A nanobody against a Helicobacter pyrophosphokinase

The starting design is a nanobody that sits across a largely hydrophobic helical face of Helicobacter 2-amino-4-hydroxy-6-hydroxymethyldihydropteridine pyrophosphokinase, an enzyme of folate synthesis. All structures and binding effects described here are computed, not observed.

Target: MRALYFSYFFPYQRSIDSKLPYTITLGIGGNVGDCKRCFMHLWRWFMRNKNFSILSTSPIYQNPPFGYKNQNDFYNATITLATRLGVCEIFGLVFYLERRFGRPKKRAFKNAPRKLDLDIIFFNDLILKRPYLKIPHSKWHQRESVLVPLFLEYLTQKRWK

Starting nanobody: QVQLQESGGGLVQAGSSLRLACAATGSTSSINAMGWYRQAPGKQRGMVAIIILDAYTDYADSVKGRFTISRDNAKNTVYLQMNSLKPEDTATYYCHALSLSYAHGRLTITDYWGQGTQVTVSS

Co-folded model of the target and the binder:
């Protein structure tokens, strides 16, 4: 099923530019438990962290699972941040946030969140190609779970009629 | 460097169907969304339908349930199936394409427009 969800924090747009030196865009996703609540907790974590300024977020996009496996629909969004942290620090932070807001894999209830996925989509104008990290995200043009939220983040900022 | 070519317009009676097609040529690998706009005389150009990739679709309220947008993945061609046409649907229909690019730390959208095709619905 494909649907959009509009909440207080998704979408969001800051009205004043940040003075922090780097702009990054993260893809966020999940397909178990209360993903919308998980995304709101993540949003609040960034809001309270002085190393970041939230510039914008997309609406939440419900979409079918990628591939042929029988699983729940995914919920995806994008969050664009200003930061003073470098790419290596952001890479480590992504793993930390996935653990902090994700559920333990080995003992999940049926309805508990099983996984929060965070992906670095863009980091300024950096091009990085390592086996464990590609920036820009290698599939950002191709996956609806990335591209649809990106379009909606941008189009929500621009009135298009 | 994208060029859009519409086809399928014409004169039909109310209640009839038409299918518009729009083929994109040139630097088409970066086209992320396609859609249709229309403009009747004395009115502003308005969105009719949009499709992002071949997945998310949205429509103007006035055409929901009557019009269907689809996209051919193998060709950068978008279609608008228009059923139950009304005189109010009379307009010039324009194909629209959007390309997202990321450069210099910025996400930008580039718009492309076709020359338009006339749809006239007589009562």
């Amino acid at each position: 099923m494909r649907a959009l969800y509009f909440s207080y924090f998704f979408p969001y747009q800051r009205s004043i530019d940040s003075k922090l030196p780097y702009t990054i865009t993260l893809g966020i996703g999940g397909n178990v438990g209360d993903c919308k609540r998980c995304f709101m907790h993540l949003w609040r974590w960034f809001m309270r962290n002085k190393n970041f300024s939230i510039l914008s977020t997309s609406p939440i996009y419900q979409n079918p699972p990628f591939g042929y496996k029988n699983q729940n629909d995914f919920y995806n969004a994008t969050i664009t941040l200003a930061t003073r942290l470098g790419v290596c620090e952001i890479f480590g932070l992504v793993f930390y946030l996935e653990r902090r807001f994700g559920r333990p894999k080995k003992r999940a209830f049926k309805n508990a969140p099983r996984k929060l996925d965070l992906d670095i989509i863009f980091f300024n104008d950096l091009i990085l190609k390592r086996p464990y990290l590609k920036i820009p995200h290698s599939k950002w043009h191709q996956r609806e779970s990335v591209l649809v939220p990106l379009f909606l983040e941008y189009l929500t900022q621009k009135r298009w009629k | 460097q994208v060029q859009l070519q519409e086809s399928g317009g014409g004169l039909v009676q109310a209640g009839s169907s038409l299918r518009l097609a729009c083929a994109a040529t040139g630097s088409t690998s970066s086209i992320n969304a396609m859609g249709w706009y229309r403009q009747a005389p004395g009115k502003q150009r308005g969105m009719v339908a949009i499709i992002i990739l071949d997945a998310y679709t949205d429509y103007a309220d006035s055409v929901k349930g009557r019009f269907t947008i689809s996209r051919d993945n193998a060709k950068n061609t978008v279609y608008l199936q228009m059923n139950s046409l009304k005189p109010e649907d009379t307009a010039t229909y324009y194909c629209h394409a959007l390309s997202l690019s990321y450069a210099h730390g910025r996400l930008t959208i580039t718009d492309y427009w076709g020359q338009g095709t006339q749809v006239t619905v007589s009562s």

Numbering runs sequentially along each chain, without an antibody scheme. All three binder loops converge on target F151. CDR1 also meets target L147, CDR2 extends over E144 and V148 toward L4 and Y61, and CDR3 spreads across F122, W140 and Y154. Every swap below is in the binder, and each variant is built on and compared with the best design so far.

The first variant, A55S/Y56R, changes CDR2, where A55 rests against target R2 and E144, and Y56 against L4, Y61 and V148. It is predicted to bind far worse, with no reliable pose. Trading an aromatic ring for a charge on that hydrophobic patch is a plausible cause, though the swaps cannot be separated.

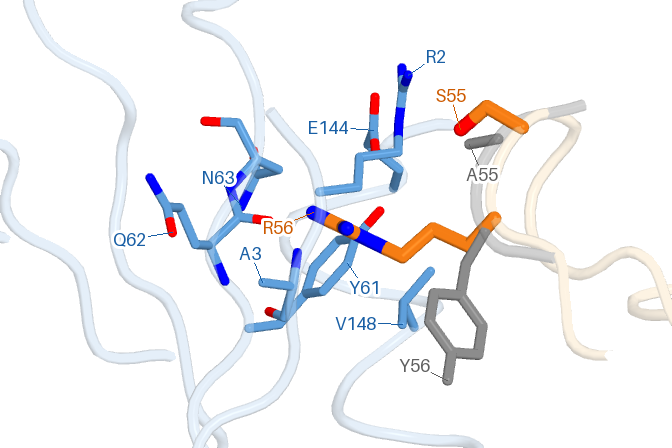
A55S/Y56R laid onto the earlier pose near target R2, Y61, E144 and V148, with old side chains gray, new ones orange and target residues blue. Each close-up shows one of several predicted models, with close polar atoms joined by dashes; the text goes by what most predictions agree on, which may be fewer bonds.

Y102I/I109L alters CDR3. Y102 touches target F122, N124 and W140 and hydrogen-bonds to the N124 backbone, while I109 lies on Y154 and L155. Predicted affinity decreases. In a shifted pose, I102 keeps only F122, L109 meets F151 and Y154, and binder L107 leaves W140. Isoleucine lacks tyrosine's reach and hydroxyl, but either swap could be responsible.

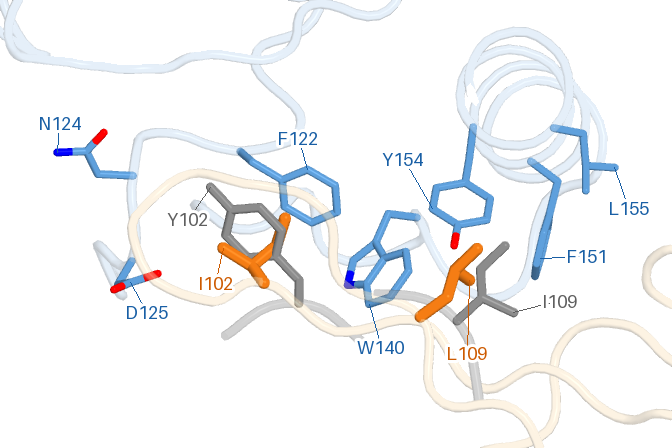
Y102I/I109L with target F122, N124, W140, F151 and Y154.

In I52D/L107F, the original isoleucine covers target V148 and F151, and the leucine contacts F122, W140 and Y154. The result is a large predicted loss, and no convincing pose emerges. Burying aspartate against nonpolar side chains would be costly, although the phenylalanine may contribute.

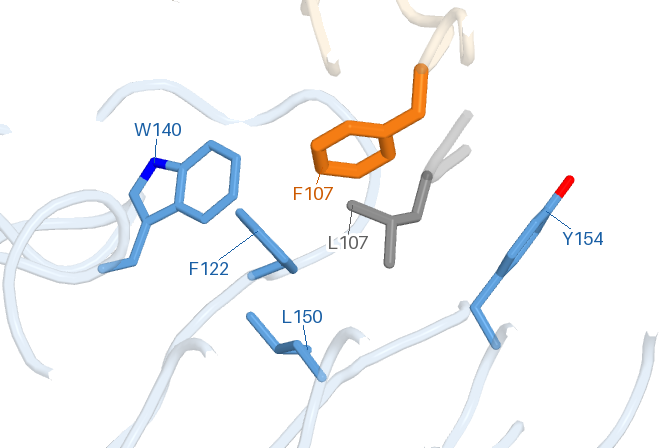
L107F laid onto the earlier pose beside target F122, W140 and Y154.

N32R replaces a CDR1 asparagine lying against target L147 and F151. This variant is predicted to bind better and becomes the best design so far. R32 keeps both partners, but the pose moves: binder L98 gains Y154 and L155, and the A55 backbone hydrogen-bonds to R2. Meanwhile L100 loses F151, and Y102 loses F122 and its N124 bond. The benefit may come from this reseating, since arginine's own contacts do not explain it.

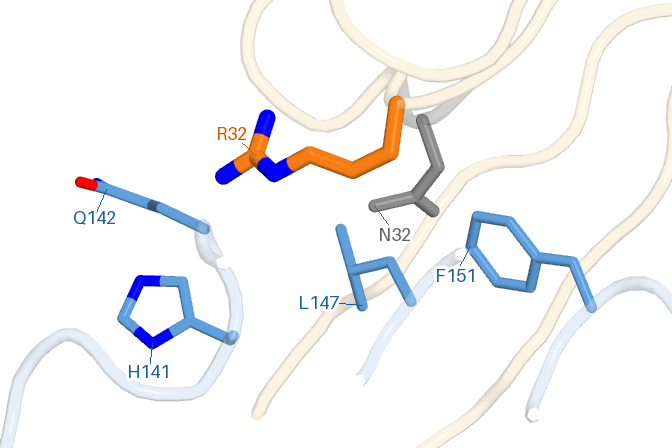
N32R near target H141, L147 and F151.

S30N changes a nearby serine that has no consistent target contact. Predicted affinity is essentially unchanged. Asparagine finds no steady partner either, and the swap is not kept.

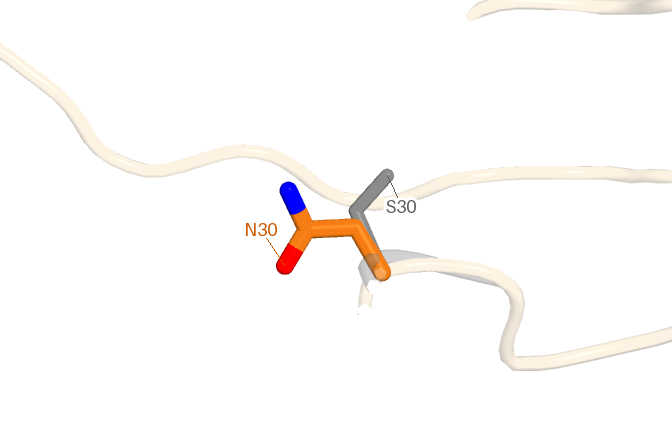
S30N, with no target residue close enough to draw.

L98R replaces a leucine now touching target F151, Y154 and L155. It is predicted to be tolerated, without advantage, and is set aside. R98 keeps only F151. As the pose shifts, binder R32 gains H141 and L100 gains L147 and F151, perhaps offsetting the loss of the A55–R2 bond, the L53–R143 contact and a salt bridge from binder R106 to target D125.

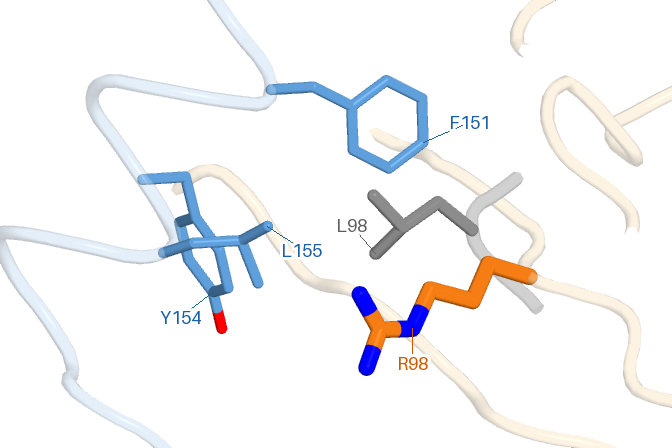
L98R beside target F151, Y154 and L155.

I109L, this time alone, changes an isoleucine nestled against target L150, F151 and Y154. It is expected to reduce affinity sharply. Leucine keeps the aromatic partners but misses L150, and binder L53 loses R143. The two isomers are similarly hydrophobic, so the position of the branch probably matters.

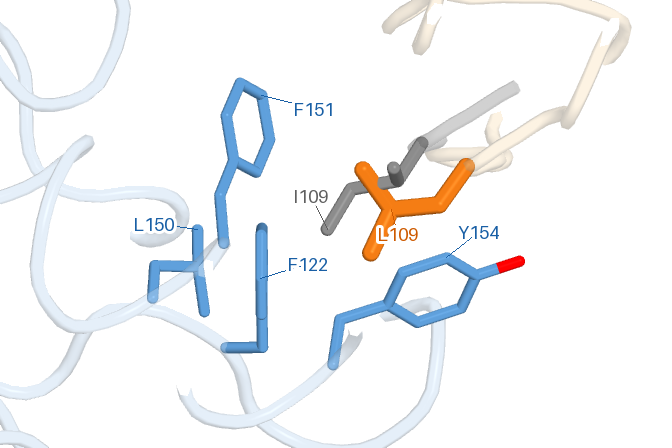
I109L among target L150, F151 and Y154.

D58E lengthens a CDR2 aspartate that only grazes target L4. The swap is predicted to be neutral and is left behind. Glutamate brushes L4 and L152, apparently too lightly to count.

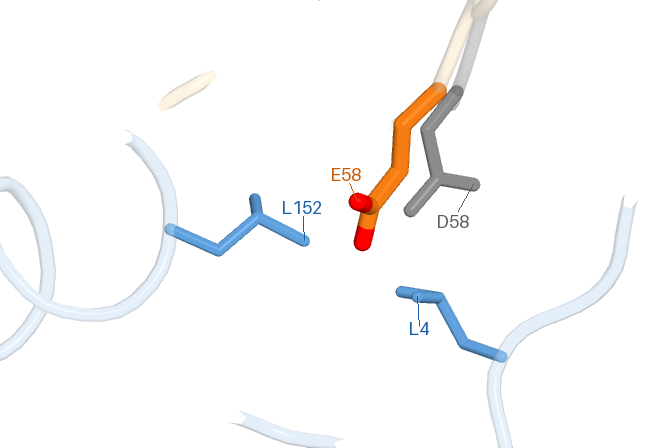
D58E near target L4 and L152.

R106K changes the arginine that forms the salt bridge with target D125. Predicted affinity holds level, so arginine stays. Lysine makes only glancing contact with D125, suggesting that the bridge contributes little.

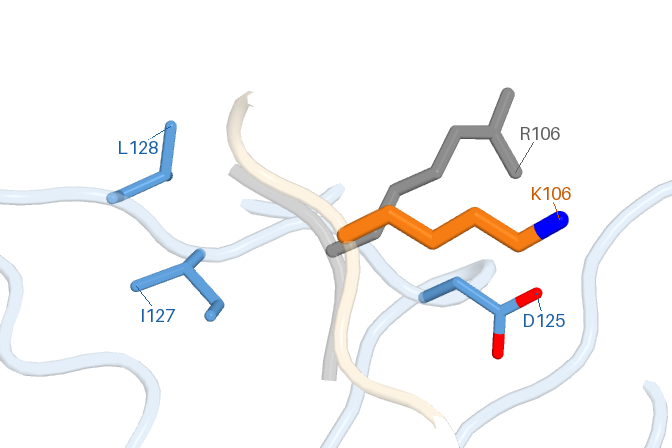
R106K near target D125 and I127.

L107F returns alone, with the leucine now resting on target F122 and W140. There is no clear predicted gain or loss, and it is not adopted. The ring keeps W140 and exchanges F122 for I127 and H141, while the R106 bridge disappears. Its acceptance here points toward I52D in the earlier pair, though the background differs.

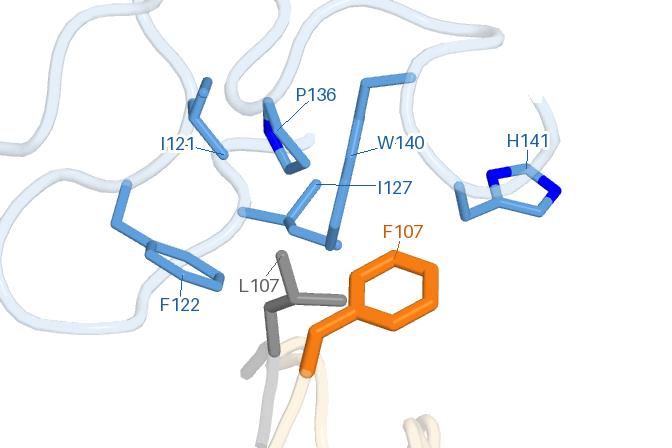
L107F with target F122, I127, W140 and H141.

S30N/G105R combines swaps at the unengaged serine and at a CDR3 glycine that skims target I127. It is predicted to bind about equally well and is not carried forward. N30 stays free, R105 makes a backbone-to-backbone hydrogen bond with I127, and binder L100 gains L147 and F151. These additions bring no evident benefit.

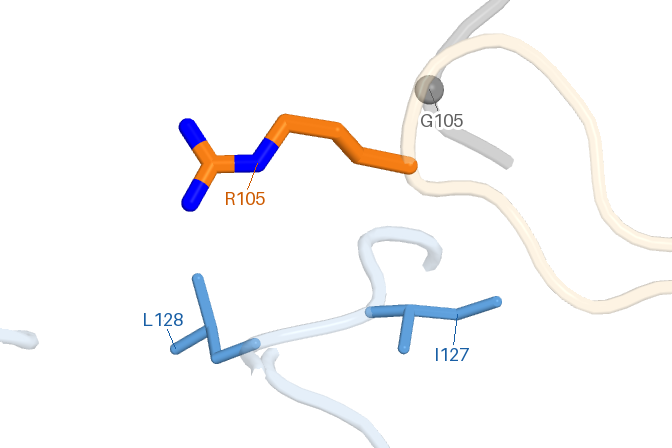
G105R beside target I127 and L128.

H104N/I109L changes a histidine with no steady partner and the isoleucine on target L150, F151 and Y154. The pair is predicted to be damaging. N104 is also unengaged, and L109 again misses L150, making it the likelier cause given its effect alone.

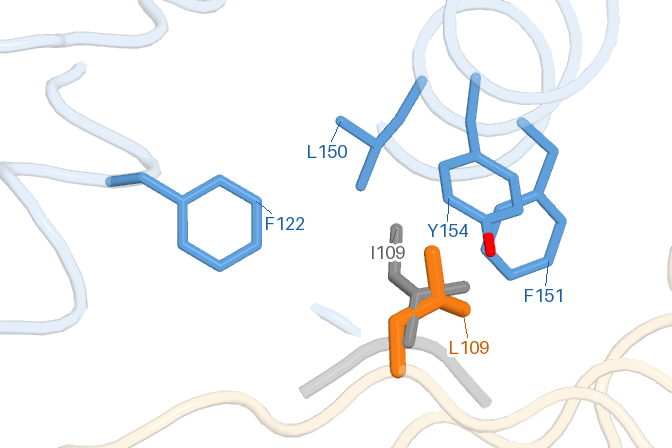
I109L near target F122, L150, F151 and Y154.

A33I/G105R enlarges both the alanine on target F151 and the glycine next to I127. Predicted affinity increases, making this the best design so far. I33 stays on F151, while in a shifted pose R105 touches T23 and N124, hydrogen-bonds to the P21 backbone and uses its own backbone to bond with D125. Binder Y102 recovers F122 and its N124 bond, and R32 exchanges F151 for H141, though the A55–R2 bond and L98–Y154 contact go. Since G105R brought no predicted gain alongside S30N, the bulkier I33 may help seat it, but I33 is never tested alone.

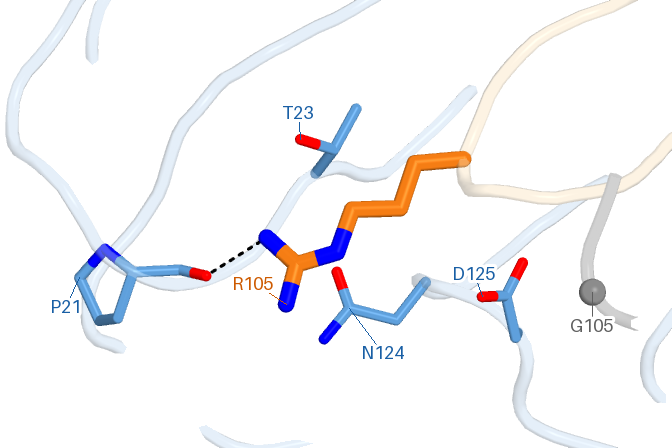
G105R with target P21, T23, N124 and D125, the old binder laid onto the new pose.

L107V shortens the leucine, which here contacts target W140 and Y154. Predicted affinity falls steeply, and the complex has no dependable pose. With leucine and, earlier, phenylalanine both accommodated, valine is probably too short to reach these rings.

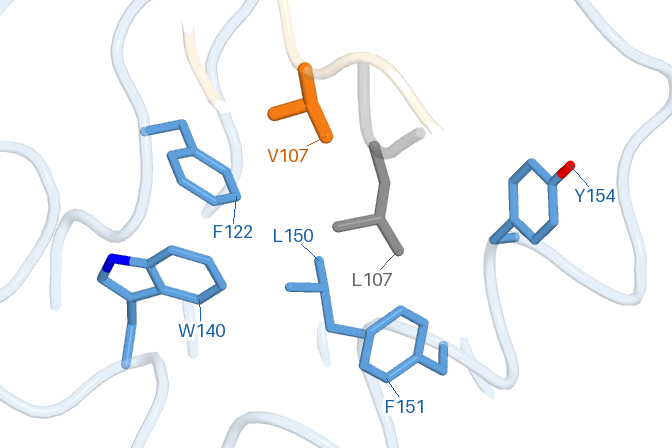
L107V near target W140 and Y154.

S30N/L98R revisits the still unengaged serine and the leucine, now touching only target F151. The combination is predicted to be advantageous and becomes the best design so far. N30 reaches H141, R98 keeps F151, and binder L100 gains L147. Each swap was neutral in the earlier background, so the new seating may bring H141 within reach and leave less leucine packing to sacrifice. Neither can take sole credit.

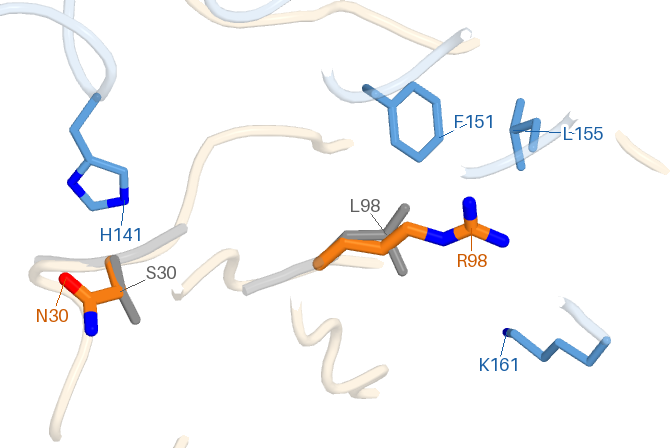
S30N/L98R with target H141, F151 and L155.

R32N/L100F changes two neighbors of target H141 and L147. R32 touches both and hydrogen-bonds to the backbone and ring of H141, while L100 touches L147 and bonds to H141 through its own backbone. This variant is predicted to bind much worse. N32 keeps L147 and the bond to the H141 backbone, whereas F100 contacts W140, L147 and F151 but loses its H141 bond. Binder N30 also leaves H141, and R98 and I109 leave F151. A weaker hold on H141 and crowding by the new ring could both contribute.

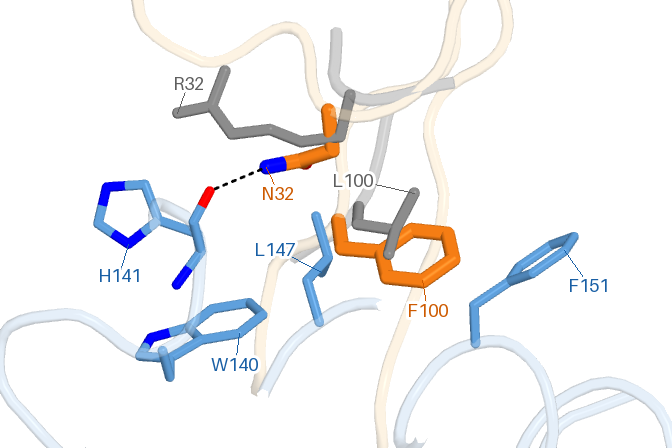
R32N/L100F among target W140, H141, L147 and F151.

The best design overall is S30N/N32R/A33I/L98R/G105R, which has a confidently modelled interface and is predicted to bind far better than the start.

Final nanobody: QVQLQESGGGLVQAGSSLRLACAATGSTSNIRIMGWYRQAPGKQRGMVAIIILDAYTDYADSVKGRFTISRDNAKNTVYLQMNSLKPEDTATYYCHARSLSYAHRRLTITDYWGQGTQVTVSS

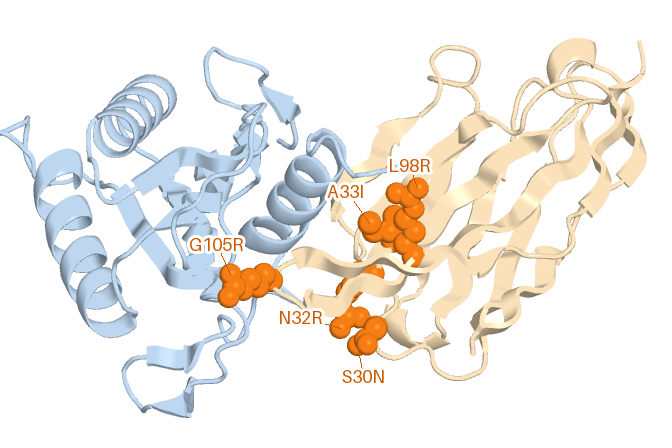
The final complex, with the target pale blue, the binder pale orange and side chains that differ from the start as orange spheres.

For this target, the predictions favor a closely fitted hydrophobic center with hydrogen bonds around it. Binder I33, I52 and I109 cover target F151, L53 and L100 cover L147, and Y56 lies over L4, Y61 and V148. Shape matters in CDR3, where 109 prefers isoleucine to leucine and 107 seems to need at least leucine's reach toward W140. Around this center, the favored residues are R32, supported by N30, at target H141, and Y102 and R105 along the backbone at N124 and P21. Arginine at 98 is accommodated beside F151, while the conservative swaps at 58 and 106 make little difference. The predictions argue against I109L and L107V and, less certainly because they come from paired swaps, against charges at 52 or 56, losing the tyrosine at 102, and R32N/L100F.